Biochemist: The target is a WYL domain-containing protein from Bacillales, possibly just one domain of it: MSPVNIEKYVGRKAEIIYQDSKGNFTKRRVSVYSVRDGQVRVLDWGKKSFRTLKEERILSALPFVGRTG

The starting binder is a nanobody, numbered sequentially along its chain: QVQLVESGGGVVQTGDSLMLSCTVSGHTFSLYLVGWFRQTPRKQREFVAAITSIDGKAIYGNSVKGRFTVSRDNAKNMVYLRMNSLKPEDTAVYFCAVMSPYRDNIDGGENYDYWGQGTQVTVSS

Modelled complex:
């Protein structure tokens, strides 16, 4: 069960802490596109790639209010 | 289903600025990411910049970061590429393209489903 309601970030920029499949914690800056069936589609800015994250592995989320450019 | 038309290309001098426009028509504009690529005869097509539909996040290729700005006007279905401090190395045909969010890497042109025909930018030394 995720401690974070990532659904409120759909359409918004966020900074998240994510636990990958190896158990490592990573901080990611993302644009949140959708949440469905426990899966979260994001654009990961640093990776320049869309990714599908497991909602249950998102351990925290904060608003990111940086510049668009 | 989705049509893209670039405009604004031309011949300019080193150090000049130029703004390209991309008109996106057809499908729902808000579901897509719009990217800019450029092509020269001697090199592979290069990722220039992209902007997200949902929150306006801009992402740049390394060669243009700090000099180019991508922006959008959702009411007009337009994406812009403002190019400052132009160099001869920026001479290329510039294309806009659209990618759906079910694809992964935004810097790979193979992941873009719809492309414009391109506009020539020539930077004289």
């Amino acid at each position: 069960m995720s401690p974070v309601n990532i659904e409120k970030y759909v359409g918004r920029k966020a900074e998240i802490i994510y636990q990958d499949s190896k158990g490592n914690f990573t901080k990611r800056r993302v644009s949140v596109y959708s949440v469905r069936d426990g899966q979260v589609r994001v654009l990961d800015w640093g990776k320049k790639s869309f990714r599908t994250l497991k909602e249950e592995r998102i351990l925290s989320a904060l608003p990111f209010v940086g510049r668009t450019g | 289903q989705v049509q893209l038309v670039e405009s604004g290309g031309g011949v300019v001098q080193t150090g000049d600025s130029l703004m390209l426009s991309c008109t996106v028509s057809g499908h729902t504009f808000s579901l897509y990411l719009v990217g800019w690529f450029r092509q020269t005869p001697r090199k592979q097509r290069e990722f220039v910049a992209a902007i997200t539909s949902i929150d306006g996040k801009a992402i740049y290729g390394n060669s243009v970061k700090g000099r180019f700005t991508v922006s959008r006007d959702n009411a007009k279905n337009m994406v812009y590429l403002r190019m400052n401090s132009l160099k001869p190395e920026d001479t290329a045909v510039y294309f806009c393209a659209v990618m759906s969010p079910y694809r992964d890497n935004i810097d790979g042109g193979e992941n873009y489903d719809y492309w414009g025909q391109g506009t020539q930018v020539t930077v004289s030394s």

Where do they meet?

Structural biologist: Mostly on the target's strands. The binder's CDR2 lies against G11, K13, S31, Y33, L43, K48 and the helical W45, while CDR3 hydrogen-bonds to R41 and the stretch from K48 to F50. L33 of CDR1 also rests on F50. Every structure and binding effect we discuss is computed, not measured.

Biochemist: Take T52M/I54T/D55S in CDR2. What do the original residues touch?

Structural biologist: T52 rests on the target's Y33, and I54 on G11, S31 and Y33. D55 lies against K13 and hydrogen-bonds to S31. The variant is predicted to bind much more weakly than the start and has no reliable pose, so the three effects can't be separated.

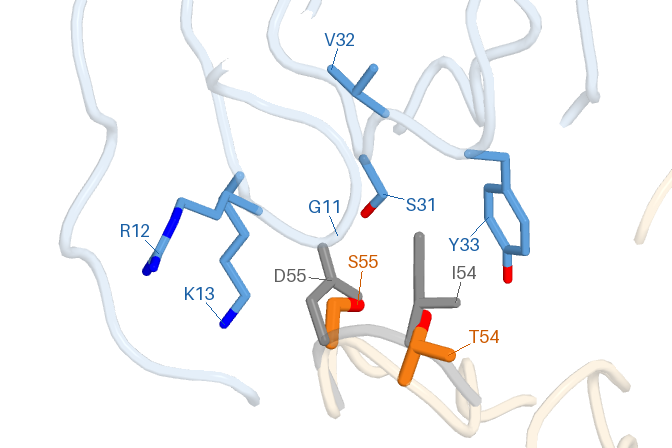
I54T and D55S laid onto the earlier pose, with old side chains gray, new ones orange, and target residues, including K13, S31 and Y33, blue. Each close-up shows one of several predicted models, with close polar atoms joined by dashes; the description keeps to bonds found in a majority of the models.

Biochemist: What about T52S alone, at that contact with the target's Y33?

Structural biologist: It is predicted to improve binding and becomes the current lead. S52 hydrogen-bonds to Y33, where threonine only packed. Shedding the methyl group probably lets the hydroxyl take a better angle.

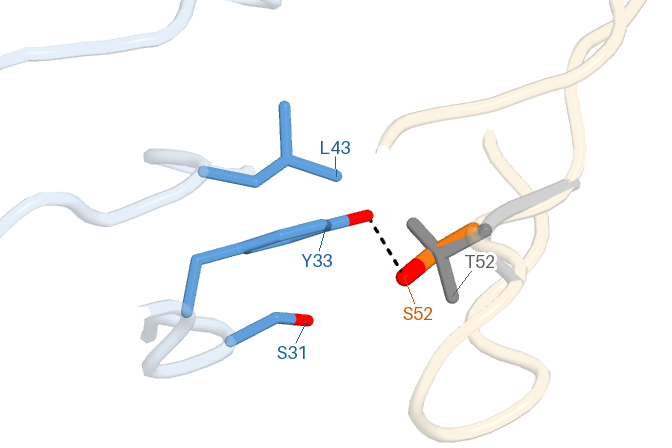
T52S beside the target's S31, Y33 and L43.

Biochemist: In CDR3, N105 hydrogen-bonds to the target's S49. How does N105L fare?

Structural biologist: Predicted binding is far weaker than the current lead's, and the binder can't be placed with confidence. Leucine is similar in size, but its side chain cannot hydrogen-bond, which suggests the amide matters here.

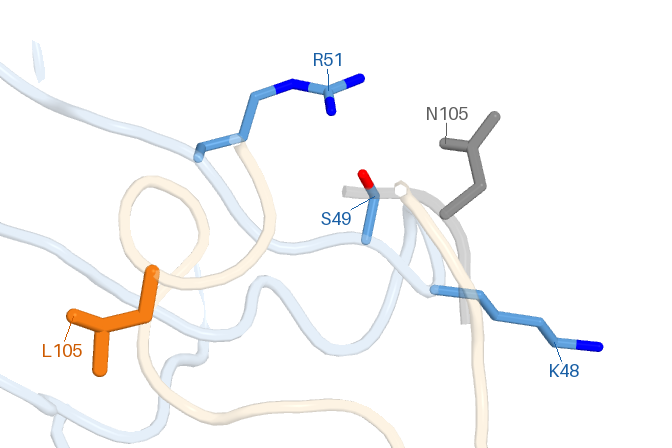
N105L superimposed on the earlier pose, near the target's K48, S49 and R51.

Biochemist: And D55N/I59S/I106R?

Structural biologist: D55 touches the target's R12 and K13 and bonds to S31. I59 leans on L43 and K48, and I106 on K48 and F50, with a backbone bond to K48. Together the changes are predicted to impair binding severely, leaving no trustworthy pose. Removing an acid and adding an arginine may suit this basic surface poorly, and two hydrophobic side chains are also lost.

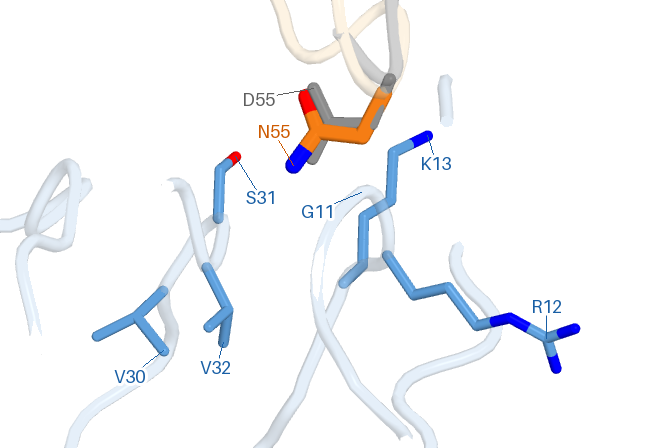
D55N laid onto the earlier pose, beside the target's R12, K13 and S31.

Biochemist: What happens with L31F/Y102H/D104N?

Structural biologist: The binder's L31 only grazes Y33, as Y102 does R41. D104 forms a salt bridge with R41 and backbone hydrogen bonds with S49 and F50. This variant is predicted to bind more tightly, so it is now the current lead, with T52S retained. F31 still only grazes Y33, H102 gains a backbone bond to R41, and N104 trades the salt bridge for a hydrogen bond while keeping the links to S49 and F50. A richer network around R41 may help, but no single change can take the credit.

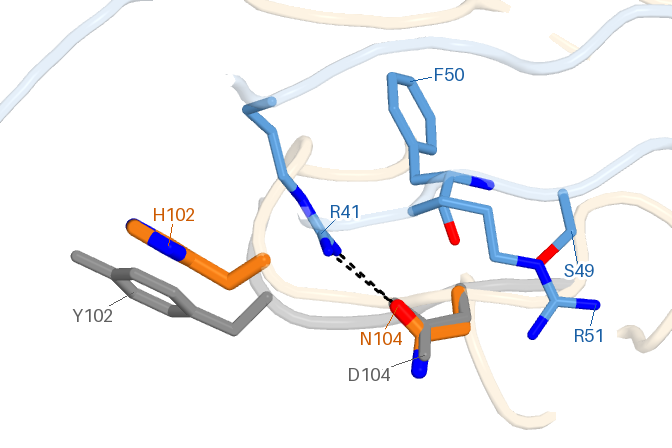
D104N and Y102H with the target's R41, S49 and F50.

Biochemist: How about S52K/I59S/I106Y?

Structural biologist: S52 holds the bond to the target's Y33, I59 now covers L43, W45 and K48, and I106 sits against K48 and F50. The prediction is much weaker binding, with no dependable pose. Lysine and tyrosine could crowd the interface, while serine would leave a hydrophobic patch uncovered.

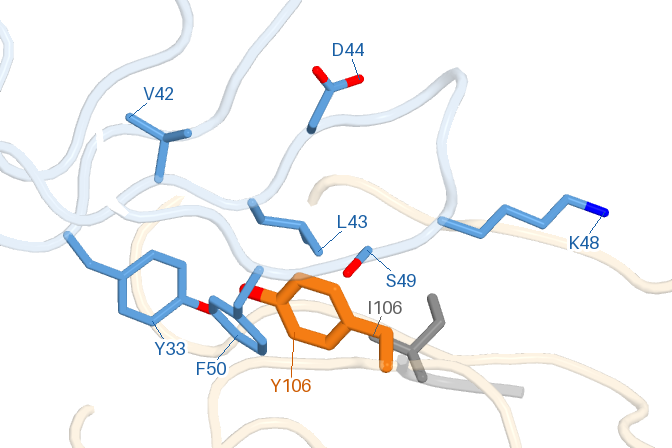
I106Y superimposed on the earlier pose, among the target's L43, K48 and F50.

Biochemist: The binder's L33 nestles against the target's L43 and F50. What does L33M do?

Structural biologist: It is predicted to impair binding greatly. Methionine touches the same two residues, so the contacts don't explain the loss. Perhaps leucine's branched shape fits better than a flexible chain.

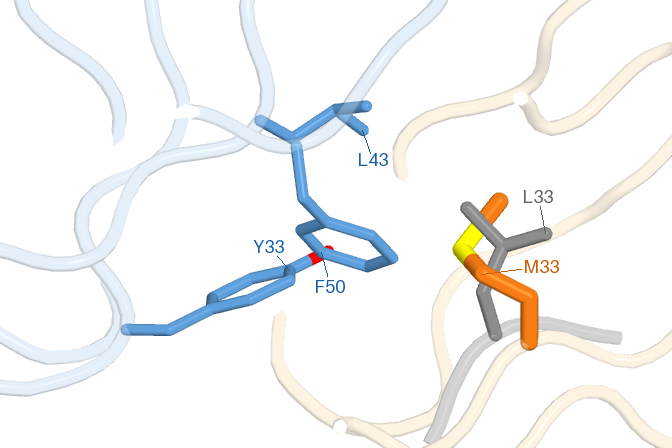
L33M with the target's Y33, L43 and F50.

Biochemist: Consider S52G/D55I/I106P.

Structural biologist: S52 bonds to the target's Y33, D55 to S31 beside R12 and K13, and I106 to the backbone of K48. This combination is predicted to bind far more weakly, and its placement is uncertain. Glycine and isoleucine lack side-chain hydrogen-bonding groups and proline has no backbone NH, so all three bonds could be at risk.

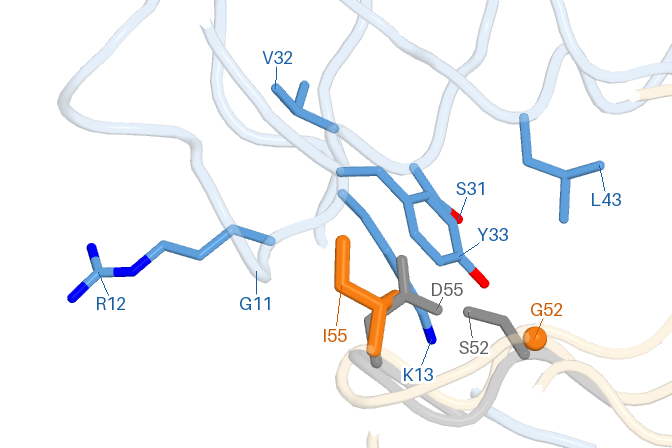
D55I and S52G laid onto the earlier pose, near the target's K13, S31 and Y33.

Biochemist: What of D55S/G56Q/N104W?

Structural biologist: D55 has those same partners, G56 just brushes the target's G69, and N104 bonds to R41, S49 and F50. Predicted binding drops sharply, and no convincing pose emerges. Tryptophan may be too bulky for that network, though losing the acid or the flexible glycine could matter as much.

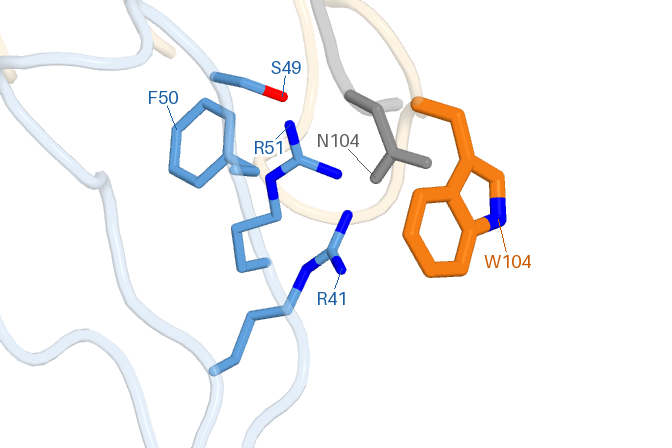
N104W superimposed on the earlier pose, by the target's R41, S49 and F50.

Biochemist: Back at the binder's L33, against L43 and F50, what does L33I give?

Structural biologist: It is predicted to bind more weakly. I33 keeps F50 but loses L43, which the binder's I106 now touches instead. Since methionine also falls short, the site seems to depend on leucine's shape as well as its hydrophobicity.

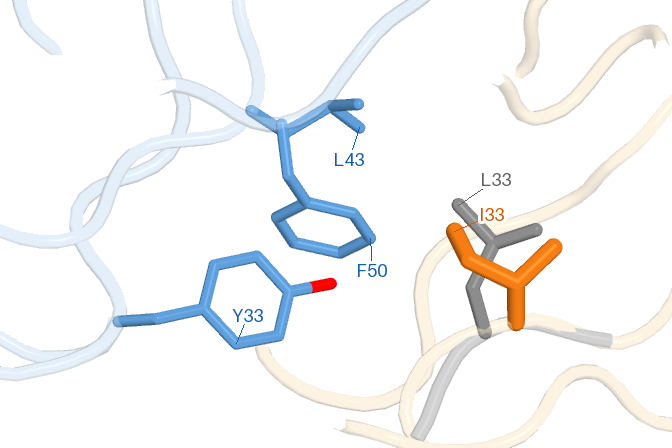
L33I with the target's Y33, L43 and F50.

Biochemist: And I54V/D55H/P101A?

Structural biologist: I54 rests on the target's G11 and Y33, and D55 on R12 and K13, with its bond to S31. P101 lies against Y33 and F50 and makes a backbone bond to R41. The changes are predicted to impair binding heavily, and the pose is unreliable. Two smaller side chains might cover Y33 less well, and histidine lacks the negative charge.

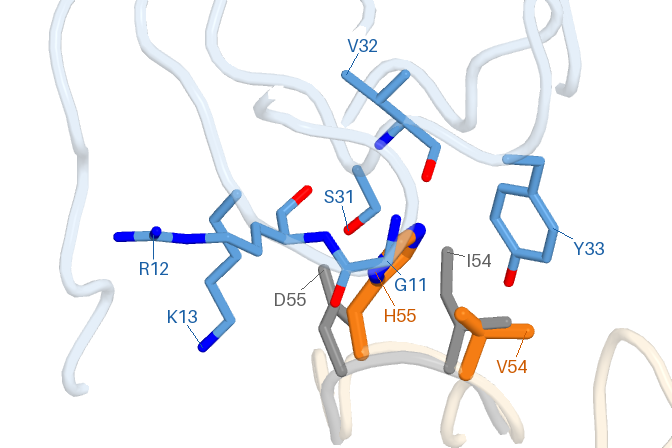
D55H and I54V near the target's G11, K13, S31 and Y33.

Biochemist: F31L/S52T/H102Y restores three starting residues. F31 skims the target's Y33, S52 bonds to it, and H102 bonds through its backbone to R41. What follows?

Structural biologist: Much weaker predicted binding than the current lead, without a credible pose. This variant is simply the start plus D104N, so that change appears insufficient alone. At least one of F31, S52 and H102 seems to be needed alongside it.

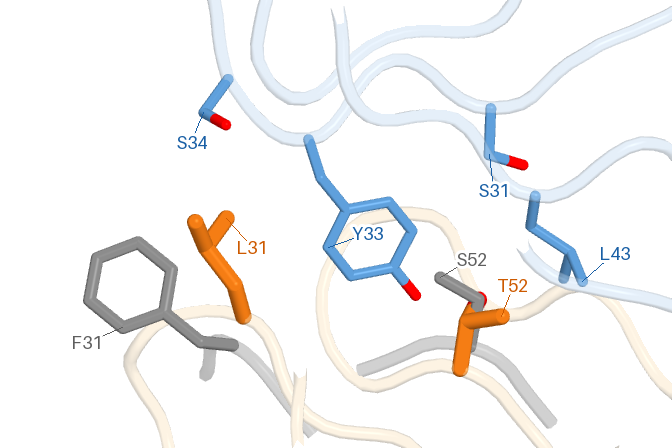
S52T and F31L near the target's S31, Y33 and L43.

Biochemist: How does I59G/P101D/R103Y compare?

Structural biologist: I59 covers the target's L43, W45 and K48, P101 sits on Y33 and F50, and both P101 and R103 make backbone bonds to R41. The variant is predicted to bind far more weakly and can't be positioned reliably. Stripping away I59's side chain and putting a charge against two aromatic rings are both plausible causes.

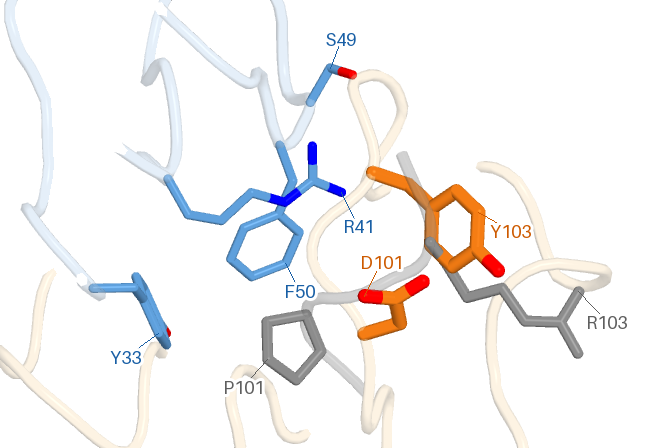
P101D and R103Y laid onto the earlier pose, with the target's Y33, R41 and F50.

Biochemist: What about I54M, where isoleucine meets the target's G11 and Y33?

Structural biologist: That is predicted to impair binding. Methionine keeps both partners and also reaches S31 and V32, so wider contact doesn't ensure a better outcome. Its greater flexibility may cost more than the extra reach returns.

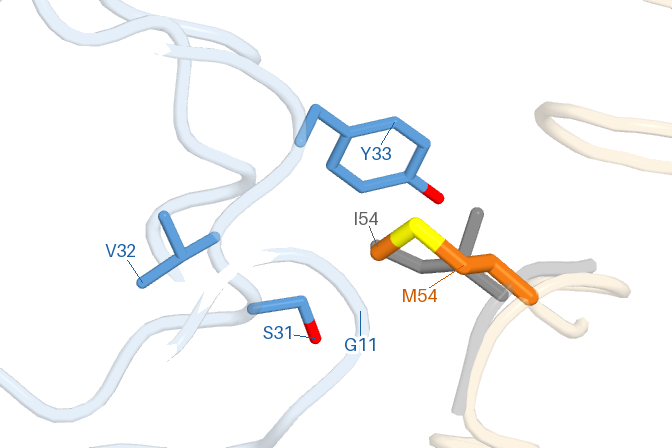
I54M with the target's G11, S31, V32 and Y33.

Biochemist: And D55G/K57L/N105T?

Structural biologist: D55 bonds to the target's S31 next to R12 and K13, K57 lies against W45, and N105 bonds to S49. Binding is predicted to be much weaker, with no well-defined pose. The loss fits the earlier N105L result, but the two CDR2 changes could contribute too.

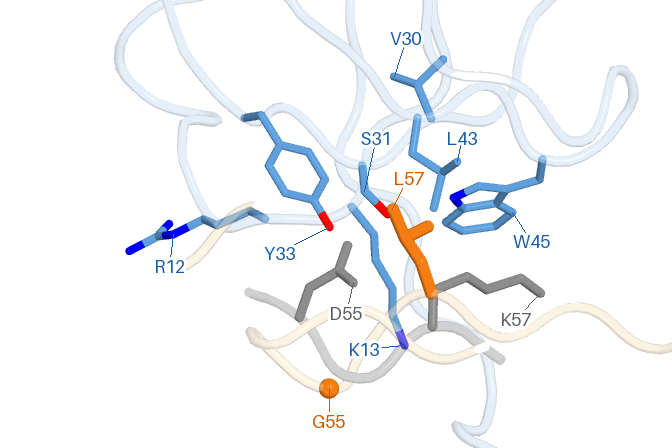
K57L and D55G superimposed on the earlier pose, near the target's K13, S31 and W45.

Biochemist: What does K57D do to that contact with the target's W45?

Structural biologist: It is predicted to impair binding substantially. Yet D57 still touches W45 and adds a salt bridge with K13, and the binder's S52 now touches W45 too. Those gains don't account for the result. Possibly lysine's long, positively charged side chain suits the tryptophan ring better than a short acid.

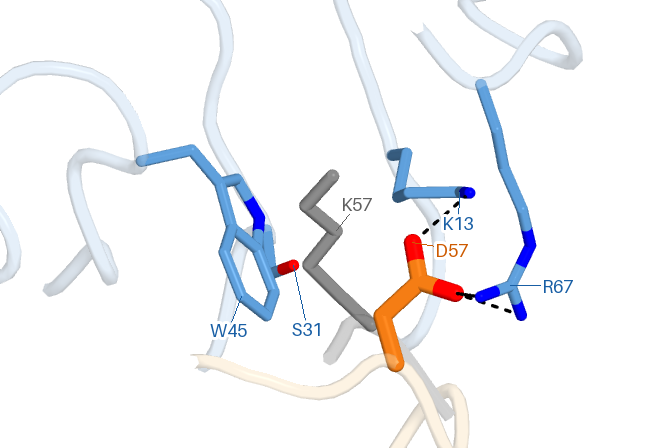
K57D with the target's K13, S31 and W45.

Biochemist: Which design comes out best overall?

Structural biologist: The one carrying L31F/T52S/Y102H/D104N. It is predicted to bind much more tightly than the start, and its modelled interface is confident.

Its sequence is: QVQLVESGGGVVQTGDSLMLSCTVSGHTFSFYLVGWFRQTPRKQREFVAAISSIDGKAIYGNSVKGRFTVSRDNAKNMVYLRMNSLKPEDTAVYFCAVMSPHRNNIDGGENYDYWGQGTQVTVSS

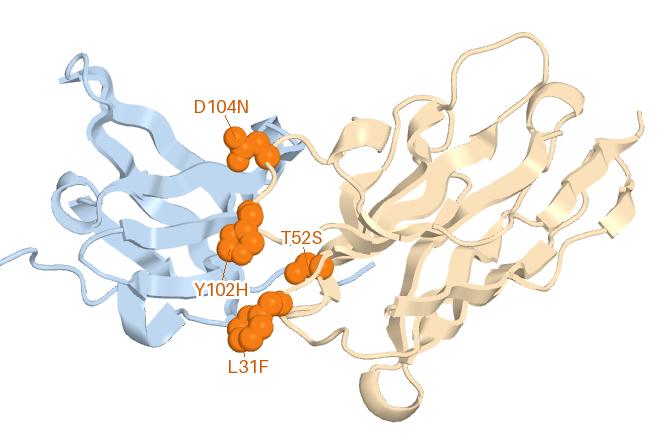
The final complex, with the target pale blue, the binder pale orange and side chains that differ from the start as orange spheres.

Biochemist: So what does this target want from a binder?

Structural biologist: The predictions favor hydrophobic cover for the target's Y33, L43, W45 and F50, with hydrogen bonds around it. Single changes give the clearest evidence on the binder's side: leucine at 33 against L43 and F50, a small hydroxyl at 52 for Y33, isoleucine at 54, lysine at 57 against W45, and an amide at 105 for S49.

They also favor F31, H102 and N104 as a group, the latter two bonding to R41. D55 by the basic R12 and K13, and the nonpolar I59, P101 and I106, look worth keeping, though they are only ever replaced alongside other changes.

The predictions argue against methionine at 33 or 54, isoleucine at 33, aspartate at 57, leucine at 105, and combinations that disturb several established contacts at once. An extra contact, even a salt bridge, is no guarantee of tighter predicted binding.